Side-chain changes in a minibinder against a bacterial transposase family protein

The starting design was an 88-residue minibinder that lay against its target with its second helix and its third strand. The target was a bacterial transposase family protein, possibly just one domain of it. Nothing was tested at the bench, so all the structures and binding effects here are computed predictions.

Target sequence: MELNGYRLLLPEGTLDYFDLVDVKESVNEVVFYLEEKNIVPEKYTDQDIESKGFYAPVIVQDFPLRGKKVFLNIRRRRWLLKKHNEYISRNWRMVAEGTRMTQDFASFLKELY

Starting binder: QRKVAYLPSNEENEADAIEQARDALEDAVAEGEAIVVTITVSANPSSDDVVFAAQDLVDKLEDRGVTNITLELTRDGDELRITITVEQ

This is the structural model for those sequences.
Amino acid sequence: MELNGYRLLLPEGTLDYFDLVDVKESVNEVVFYLEEKNIVPEKYTDQDIESKGFYAPVIVQDFPLRGKKVFLNIRRRRWLLKKHNEYISRNWRMVAEGTRMTQDFASFLKELY
Amino acid sequence: QRKVAYLPSNEENEADAIEQARDALEDAVAEGEAIVVTITVSANPSSDDVVFAAQDLVDKLEDRGVTNITLELTRDGDELRITITVEQ
């Protein structure tokens, strides 16, 4: 499957932090598979931290595309903060809001506190 | 398969729904039972905290070794349905 055409449907900036690893399109729906890149959260870049794979996907239903339901299958990465033996991860705005095809890059980078 | 649904009407009830969902999920995991937990809230920015609380709940269970758990966010008009599924 050629993924380049599908990349244009993602909000600008999504692919700076996520890889589009697959798209599955059927008669009634399309699913975008996104995996978070190993970019350590800025808050922890000065700490002893190690990537420990991904959490299970969060599946987010979003605005329909040409009459098909759209789902984002989002695999967020987890990191082990070794000093405290604690897992950390990011919250992405697109999980809470779903994505629209033209959302601003900055809105996807905002972490929640 | 156990199915539990919560329909909180305000922010205080939303926090209670998360706590009840956590208790139900932990009980099902402890018993080795499959469960589907659904929390339905208004689909607007005021519900973002509930979404991330549900995500954190699922993350914490996965950190403890639960590997058959998924989170699904679907919309129906003005409602957001948060579905957490634990399979056998």

At one end of the binder's helix, D48, V51 and F52 gathered around target A96, with F52 also resting on target N91 and W92. Further along, binder Q55 hydrogen-bonded to target R76 and N91, while binder D59 and D63 formed salt bridges with target R76 and R78, respectively. Both aspartates and binder E62 leaned on target Y55. The binder's strand, from L71 to R75, ran beside target V58 to Q61 and paired with that stretch through backbone hydrogen bonds.

Each round was compared with the incumbent, meaning the best design up to that point. Substitutions always refer to the binder.

Round 1. D48->G + D63->N was predicted to weaken binding, and the starting design stayed. Glycine gave up the contact that binder D48 had made with target A96. Binder N63 still reached target Y55 and Y87, but its salt bridge to target R78 became a neutral hydrogen bond. Either loss could have mattered, and this round could not separate them.

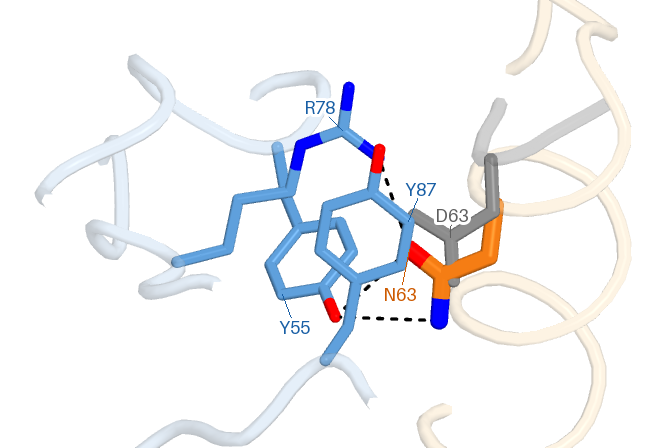
D63->N beside target Y55, R78 and Y87, with the old side chain in gray, the new one in orange and target residues in blue. These views use one predicted model apiece and draw its polar contacts as dashes; the description keeps to bonds found in a majority of the models.

Round 2. D63->N alone was also inferior to the starting design by the score. Again the amide hydrogen-bonded to target Y55 and R78 without the ionic pairing. The pose shifted, taking binder D48, V51 and F52 off target A96 and bringing D48 and F52 against target R93. Since asparagine is nearly the same shape as aspartate, the negative charge facing R78 was probably what counted.

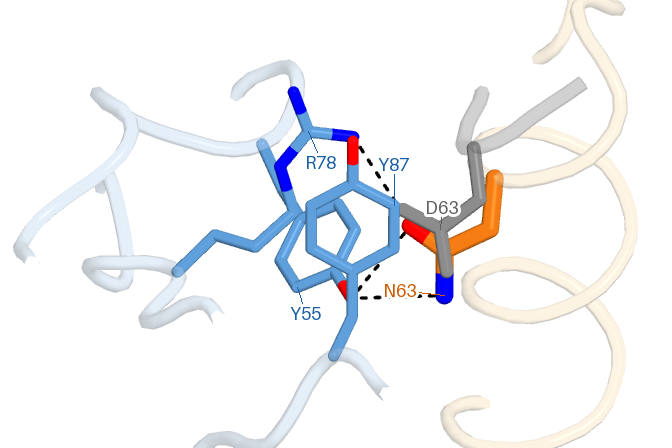
Close-up of D63->N with target Y55, R78 and Y87.

Round 3. Q55->M left predicted binding about the same and was not kept. Methionine still lay against target R76 but lacked the glutamine's hydrogen bonds to R76 and target N91. Elsewhere, binder D48 came off target A96 and binder L73 off target V95. Those hydrogen bonds seemed to bring little net benefit, perhaps because polar groups must shed water to form them.

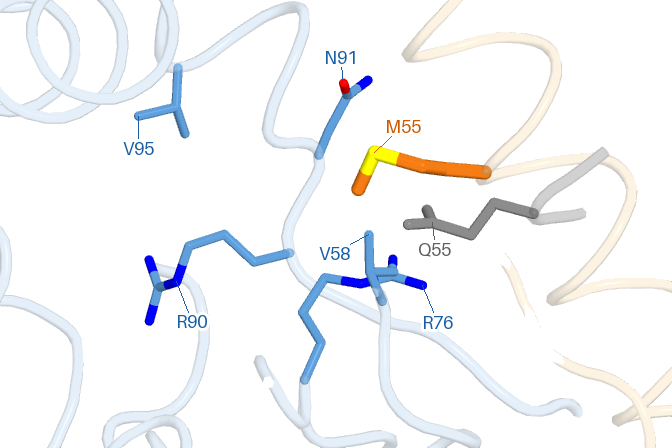
Q55->M among target V58, R76, R90, N91 and V95.

Round 4. I69->M + T74->Q was predicted to strengthen binding, and this design became the incumbent. Binder T74 had only rested against target Q61, whereas the longer glutamine also hydrogen-bonded to it. Binder M69 only grazed target A56 and P57, little more than the isoleucine had done. The pose moved so that binder L71 gained a backbone hydrogen bond to target P57 and binder T70 met target I59. On the helix, binder D48, V51 and F52 left target A96, and D48 paired with target R93. Fuller strand pairing was a plausible reason for the gain, though neither substitution was tried alone.

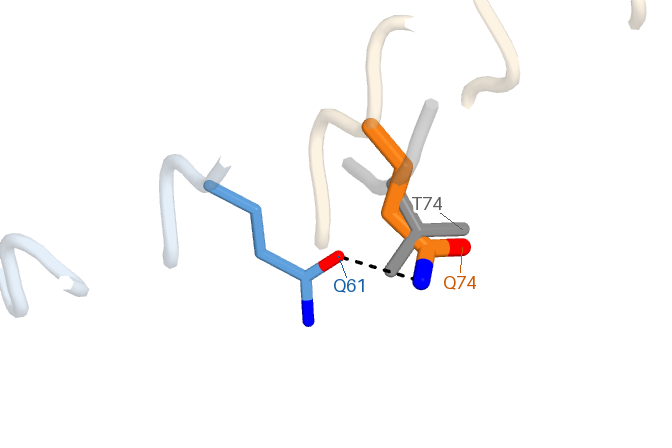
T74->Q next to target Q61.

Round 5. A43->L + E62->K + M69->I was expected to hurt badly and was discarded. No reliable pose emerged, so there were no new contacts to read. Binder A43 had been in a loop away from the interface, and M69->I simply restored the starting residue. Binder E62 had touched target Y55 and accepted a hydrogen bond from the backbone of target A56, which a lysine side chain cannot do. That made the charge reversal a suspect, without proving it responsible.

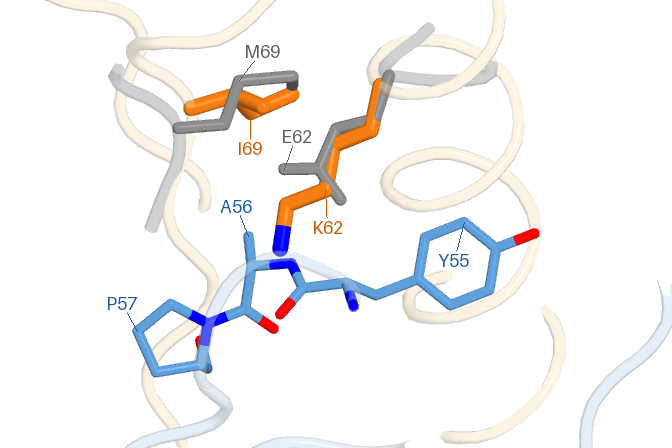
E62->K and M69->I near target Y55, A56 and P57, with the variant laid onto the earlier design's pose.

Round 6. With L71->Q + G77->A + D78->W, the design was inferior by the score, and the incumbent stood. Binder L71 had covered target V58 while its backbone bonded to target P57 and I59, but glutamine held none of these contacts. Binder loop positions 77 and 78 had no lasting contact with either the old or the new residues. The pose shifted too, breaking the links from binder D48 to target R93 and from binder E62 to target A56. The leucine may have been holding the strand in place, although the loop changes could also have contributed.

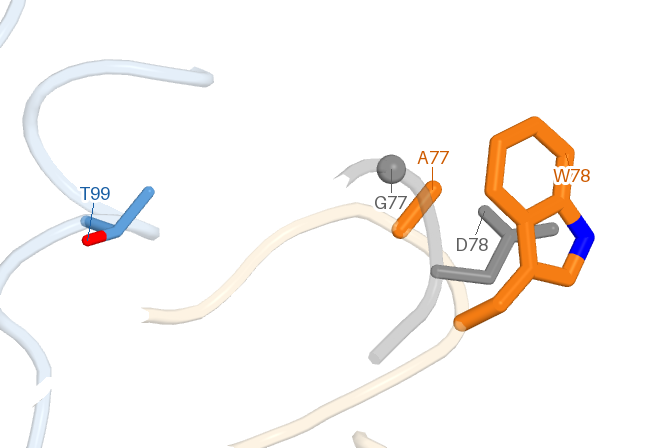
D78->W and G77->A, shown with target T99.

Round 7. D48->G on its own was predicted to weaken binding sharply and was dropped. In the incumbent, binder D48 had formed a salt bridge with target R93 and touched target L112, while glycine merely brushed R93. The binder also moved, and its R75 lost hydrogen bonds to the backbone of target A96 and G98. Besides removing the side chain, glycine tends to loosen a helix, so the cost may have been partly structural.

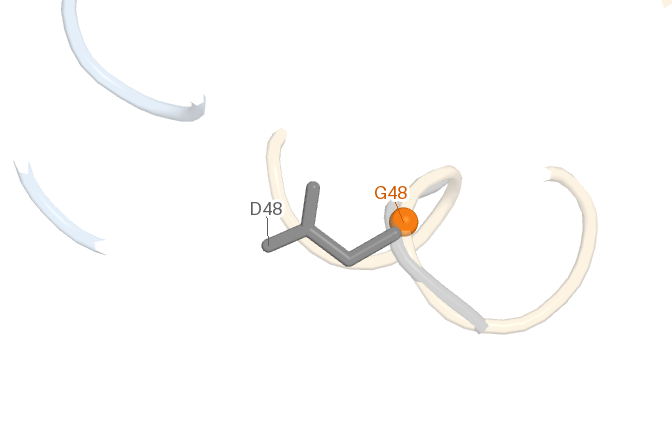
D48->G with the old binder laid onto the new pose, where no target residue is close enough to be drawn.

Round 8. D48->R + L73->T + G77->E came out far inferior by the score and was set aside. The complex could not be placed with any confidence. Arginine put a positive charge where binder D48 had paired with target R93, so repulsion was one possibility. Threonine also shortened the side chain at binder position 73, where leucine had covered target V58 and V60, and binder G77 had made no regular contact. The blame could not be divided among them.

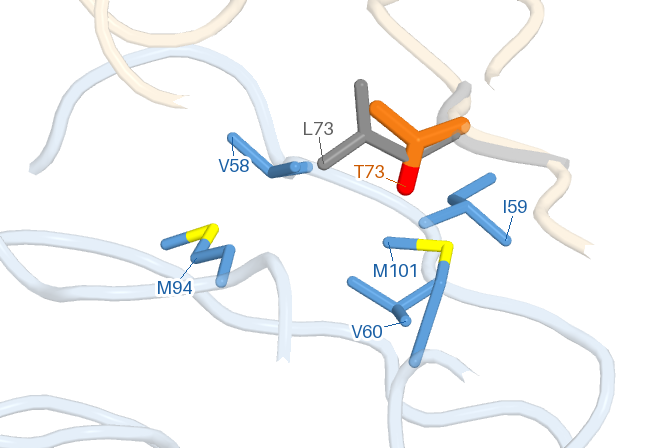
L73->T with target V58, I59, V60, M94 and M101, the variant laid onto the earlier design's pose.

Round 9. Q74->K + D78->T was expected to hurt, so the round 4 design remained the incumbent. Lysine still lay against target Q61 but lost the hydrogen bond, and binder position 78 stayed clear of the target. Together with round 4, this suggested that Q61 suited an amide partner, which can both donate and accept hydrogen bonds. Position 74 was never changed alone, however.

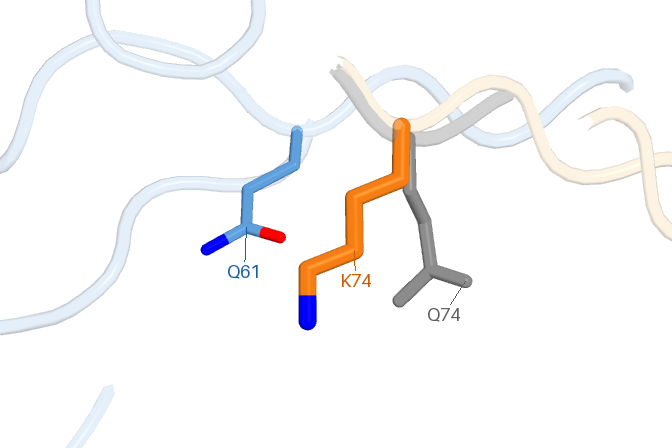
Close-up of Q74->K and target Q61.

Round 10. S9->A + E62->Q + E72->L was superior by the score, and all three substitutions were carried forward. Binder Q62 kept the contact with target Y55 and the hydrogen bond to the backbone of target A56, and added a bond to the backbone of target F54. An amide can donate to a backbone carbonyl, which a charged glutamate cannot. Binder L72 lay on target I59 as the glutamate had, and also reached target F71, giving that nonpolar patch a nonpolar partner. Binder position 9 stayed away from the interface. Either interface change might have explained the gain, which came even though binder R75 lost its bonds to target A96 and G98.

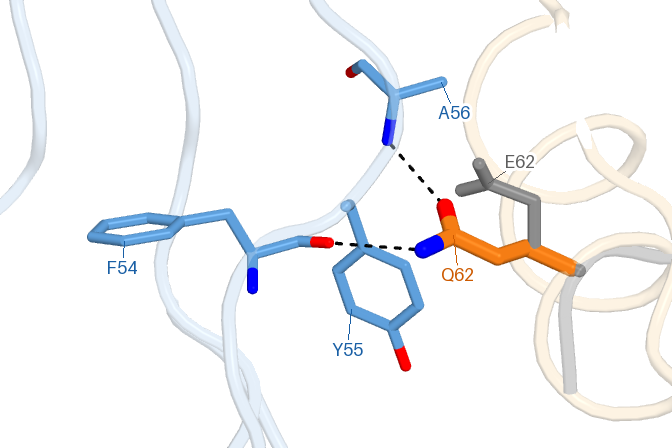
E62->Q alongside target F54, Y55 and A56.

Round 11. L73->F was predicted to weaken binding and was not adopted. The binder's backbone still paired with target I59 and Q61, and the ring still touched target V58, but it traded target V60 for target V95. A larger hydrophobic group apparently fitted this space less well than leucine.

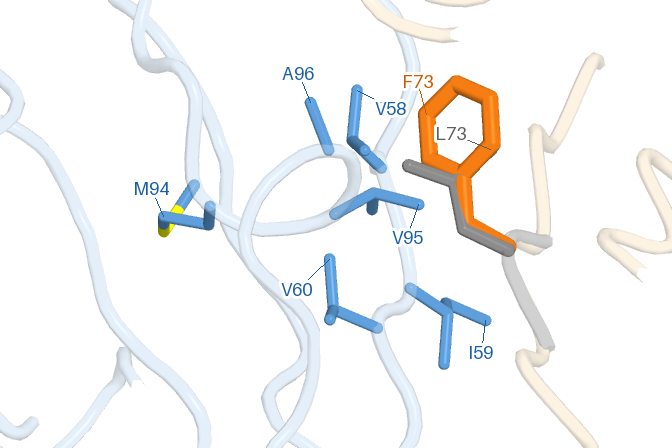
L73->F among target V58, I59, V60, M94, V95 and A96.

Round 12. V58->T + M69->H fell below the incumbent by the score and was rejected. Binder V58 had only skimmed target A56, and threonine had no consistent contact. Binder H69 settled against target A56, closer than the methionine had come, but binder L71 lost its backbone bond to target P57. The end of the strand pairing may have frayed, or a polar threonine may have suited the binder's own helix poorly.

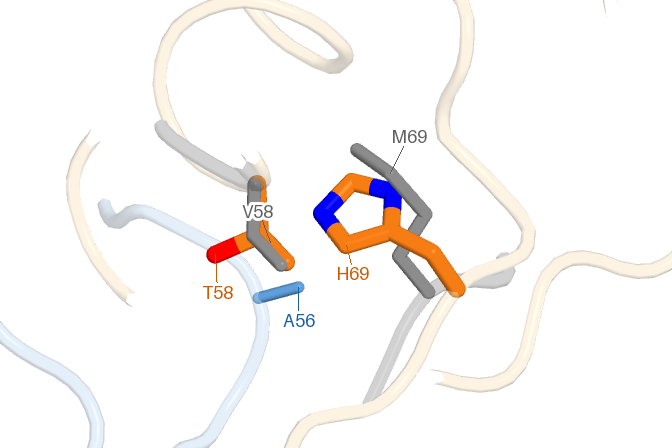
M69->H and V58->T near target A56.

Round 13. L73->N was expected to help, and it gave the new incumbent. Asparagine gave up the leucine's contacts with target V58 and V60 while keeping the strand pairing with target I59 and Q61. Its side chain hydrogen-bonded to the backbone of target V95 and A96, and binder V51 and F52 both gained contact with V95. The gain came despite binder R75 now sitting near the like-charged target R100. The likely explanation was that a small amide could satisfy backbone groups that neither leucine nor phenylalanine could, drawing target V95 and A96 against the binder.

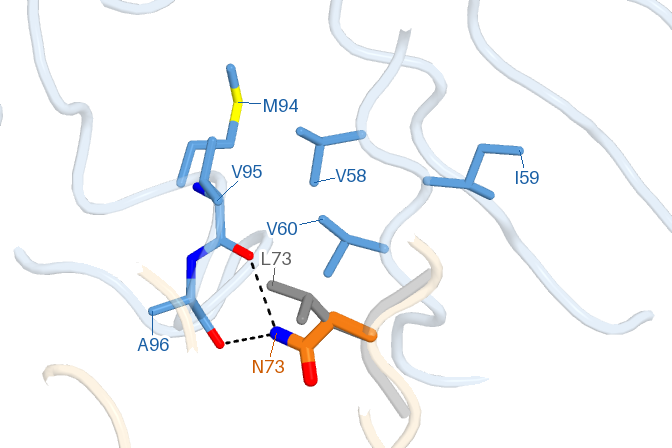
L73->N with target V58, I59, V60, M94, V95 and A96.

Round 14. F52->Y + D59->E was predicted to weaken binding, and neither change was retained. Binder F52 had nestled against target N91, W92, V95 and A96, but tyrosine kept only A96. Binder E59 preserved both the contact with target Y55 and the salt bridge to target R76. The contacts therefore pointed toward a poorly accommodated tyrosine hydroxyl, though a cost from the longer acid could not be excluded.

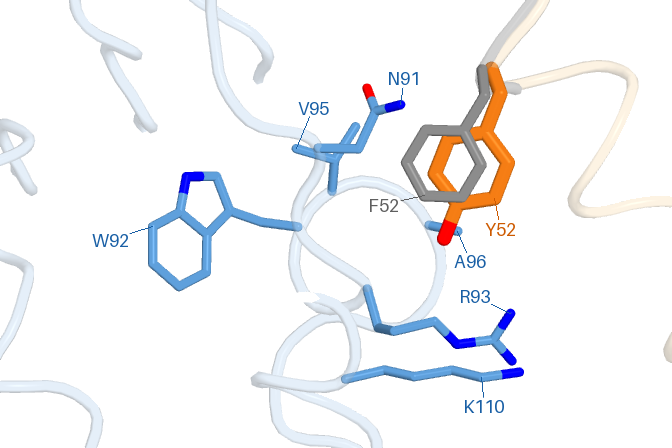
F52->Y beside target N91, W92, R93, V95, A96 and K110.

Round 15. By the score, D59->N was inferior, and the aspartate stayed. Asparagine still leaned on target Y55 but offered target R76 a hydrogen bond in place of a salt bridge. Binder D48 regained its pairing with target R93, which did not make up the difference. As in round 2, a target arginine seemed to prefer a charged partner over a neutral one of similar shape.

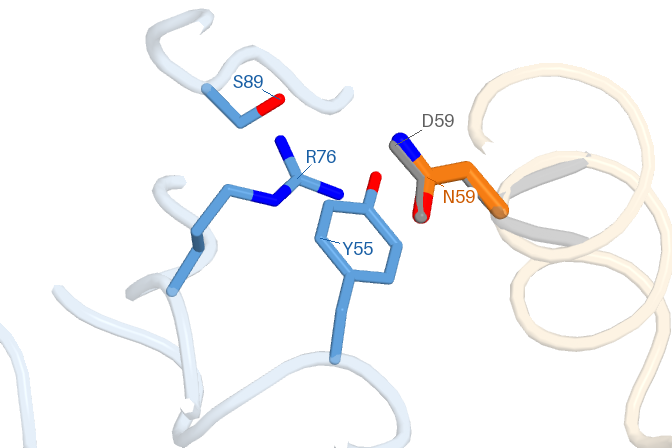
D59->N with target Y55, R76 and S89.

Round 16. D63->Y + L72->T was expected to hurt severely and went no further. Tyrosine lost everything binder D63 had done with target Y55, R78 and Y87. Binder T72 kept target I59 but no longer reached target F71. The hydrogen bonds from binder Q55 to target N91 and from binder Q74 to target Q61 also disappeared. Losing the acid probably contributed, given round 2, but helix and strand had both been disturbed at once.

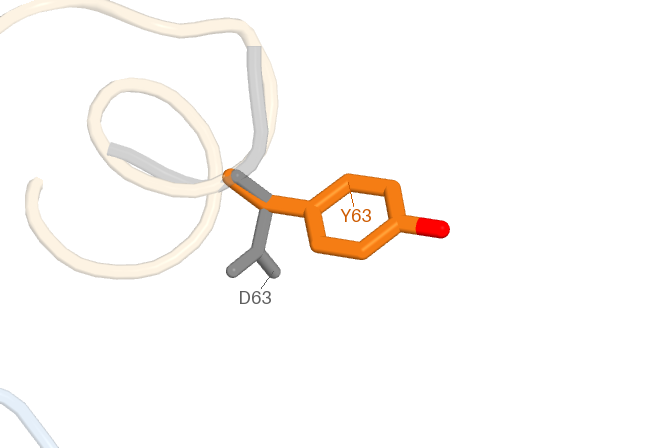
D63->Y with the old binder laid onto the new pose, and no target residue near enough to draw.

Round 17. For F52->R, the prediction was much weaker binding, and the incumbent held. Arginine only glanced off target N91 and A96 and lost target W92 and V95 altogether. The effect spread, costing the hydrogen bonds from binder Q55 to target R76, binder N73 to target A96 and binder Q74 to target Q61. A flexible, charged chain was presumably a poor replacement for a nonpolar ring that supported the surrounding interface.

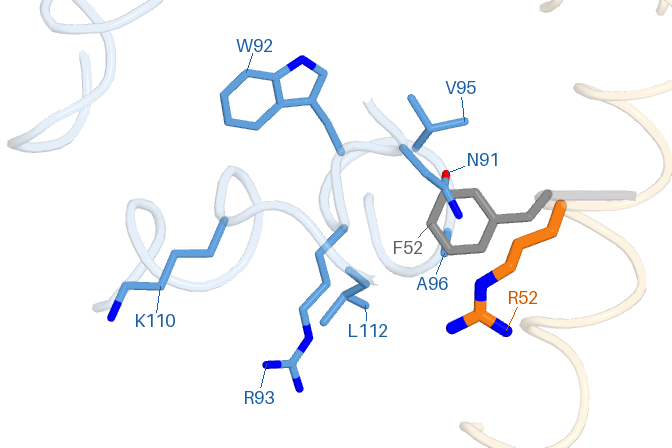
F52->R among target N91, W92, R93, V95, A96, K110 and L112.

Round 18. F52->L was inferior by the score, though less so than the arginine, and was not kept. Leucine touched target N91 but missed target W92, V95 and A96. Hydrophobicity alone did not seem sufficient. Taken with the tyrosine and arginine variants, this suggested that the site suited the size and flat, nonpolar shape of phenylalanine.

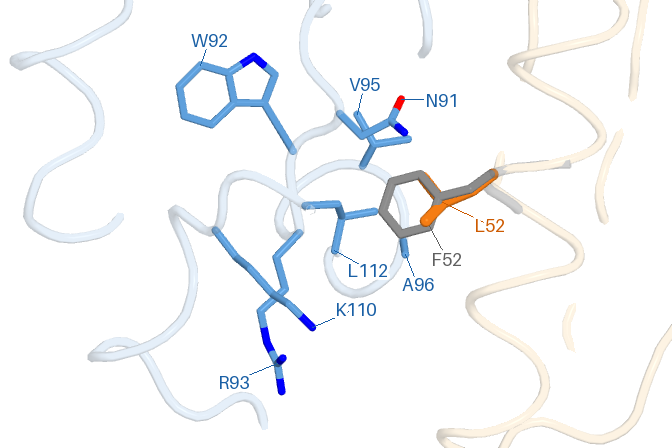
Close-up of F52->L with target N91, W92, R93, V95, A96, K110 and L112.

The best design overall was the one from round 13, carrying S9->A + E62->Q + I69->M + E72->L + L73->N + T74->Q. It was far superior to the start by the score, and its interface was modelled with confidence.

Final binder: QRKVAYLPANEENEADAIEQARDALEDAVAEGEAIVVTITVSANPSSDDVVFAAQDLVDKLQDRGVTNMTLLNQRDGDELRITITVEQ

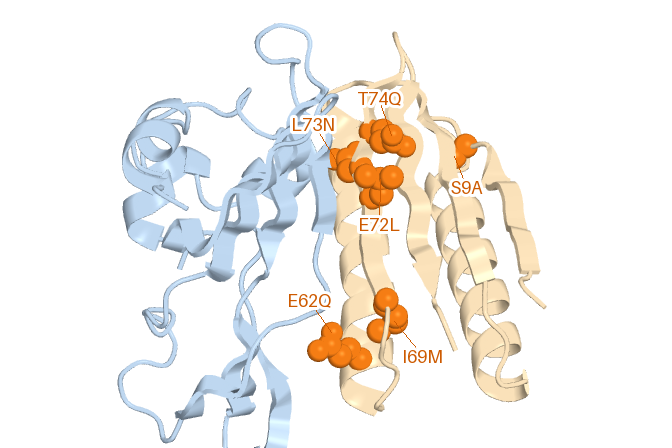
The whole final complex, with the target in pale blue, the binder in pale orange and side chains that differ from the start as orange spheres.

For this target, the predictions favored a binder that paired a strand with target P57 to Q61 and laid a helix beside it. On the helix, they favored phenylalanine at binder position 52 against target N91, W92, V95 and A96, and aspartates at 59 and 63 facing target R76 and R78. Binder D48 was worth keeping, although its partner varied with the pose, while position 55 tolerated methionine. On the strand, the clearest preference was for asparagine at 73, bonding to the backbone of target V95 and A96.

Other preferences rested on combined substitutions and were less certain. These were leucines at binder 71 and 72 over target V58, I59 and F71, glutamine at 62 for the backbone of target F54 and A56, and glutamine at 74 for target Q61.

The predictions argued against neutralizing binder D59 or D63, putting glycine at 48, enlarging 73 to phenylalanine, or replacing F52 with a charged or smaller side chain. Positive charges at binder 48, 62 and 74 also appeared only in designs predicted to bind less well, though always alongside other changes.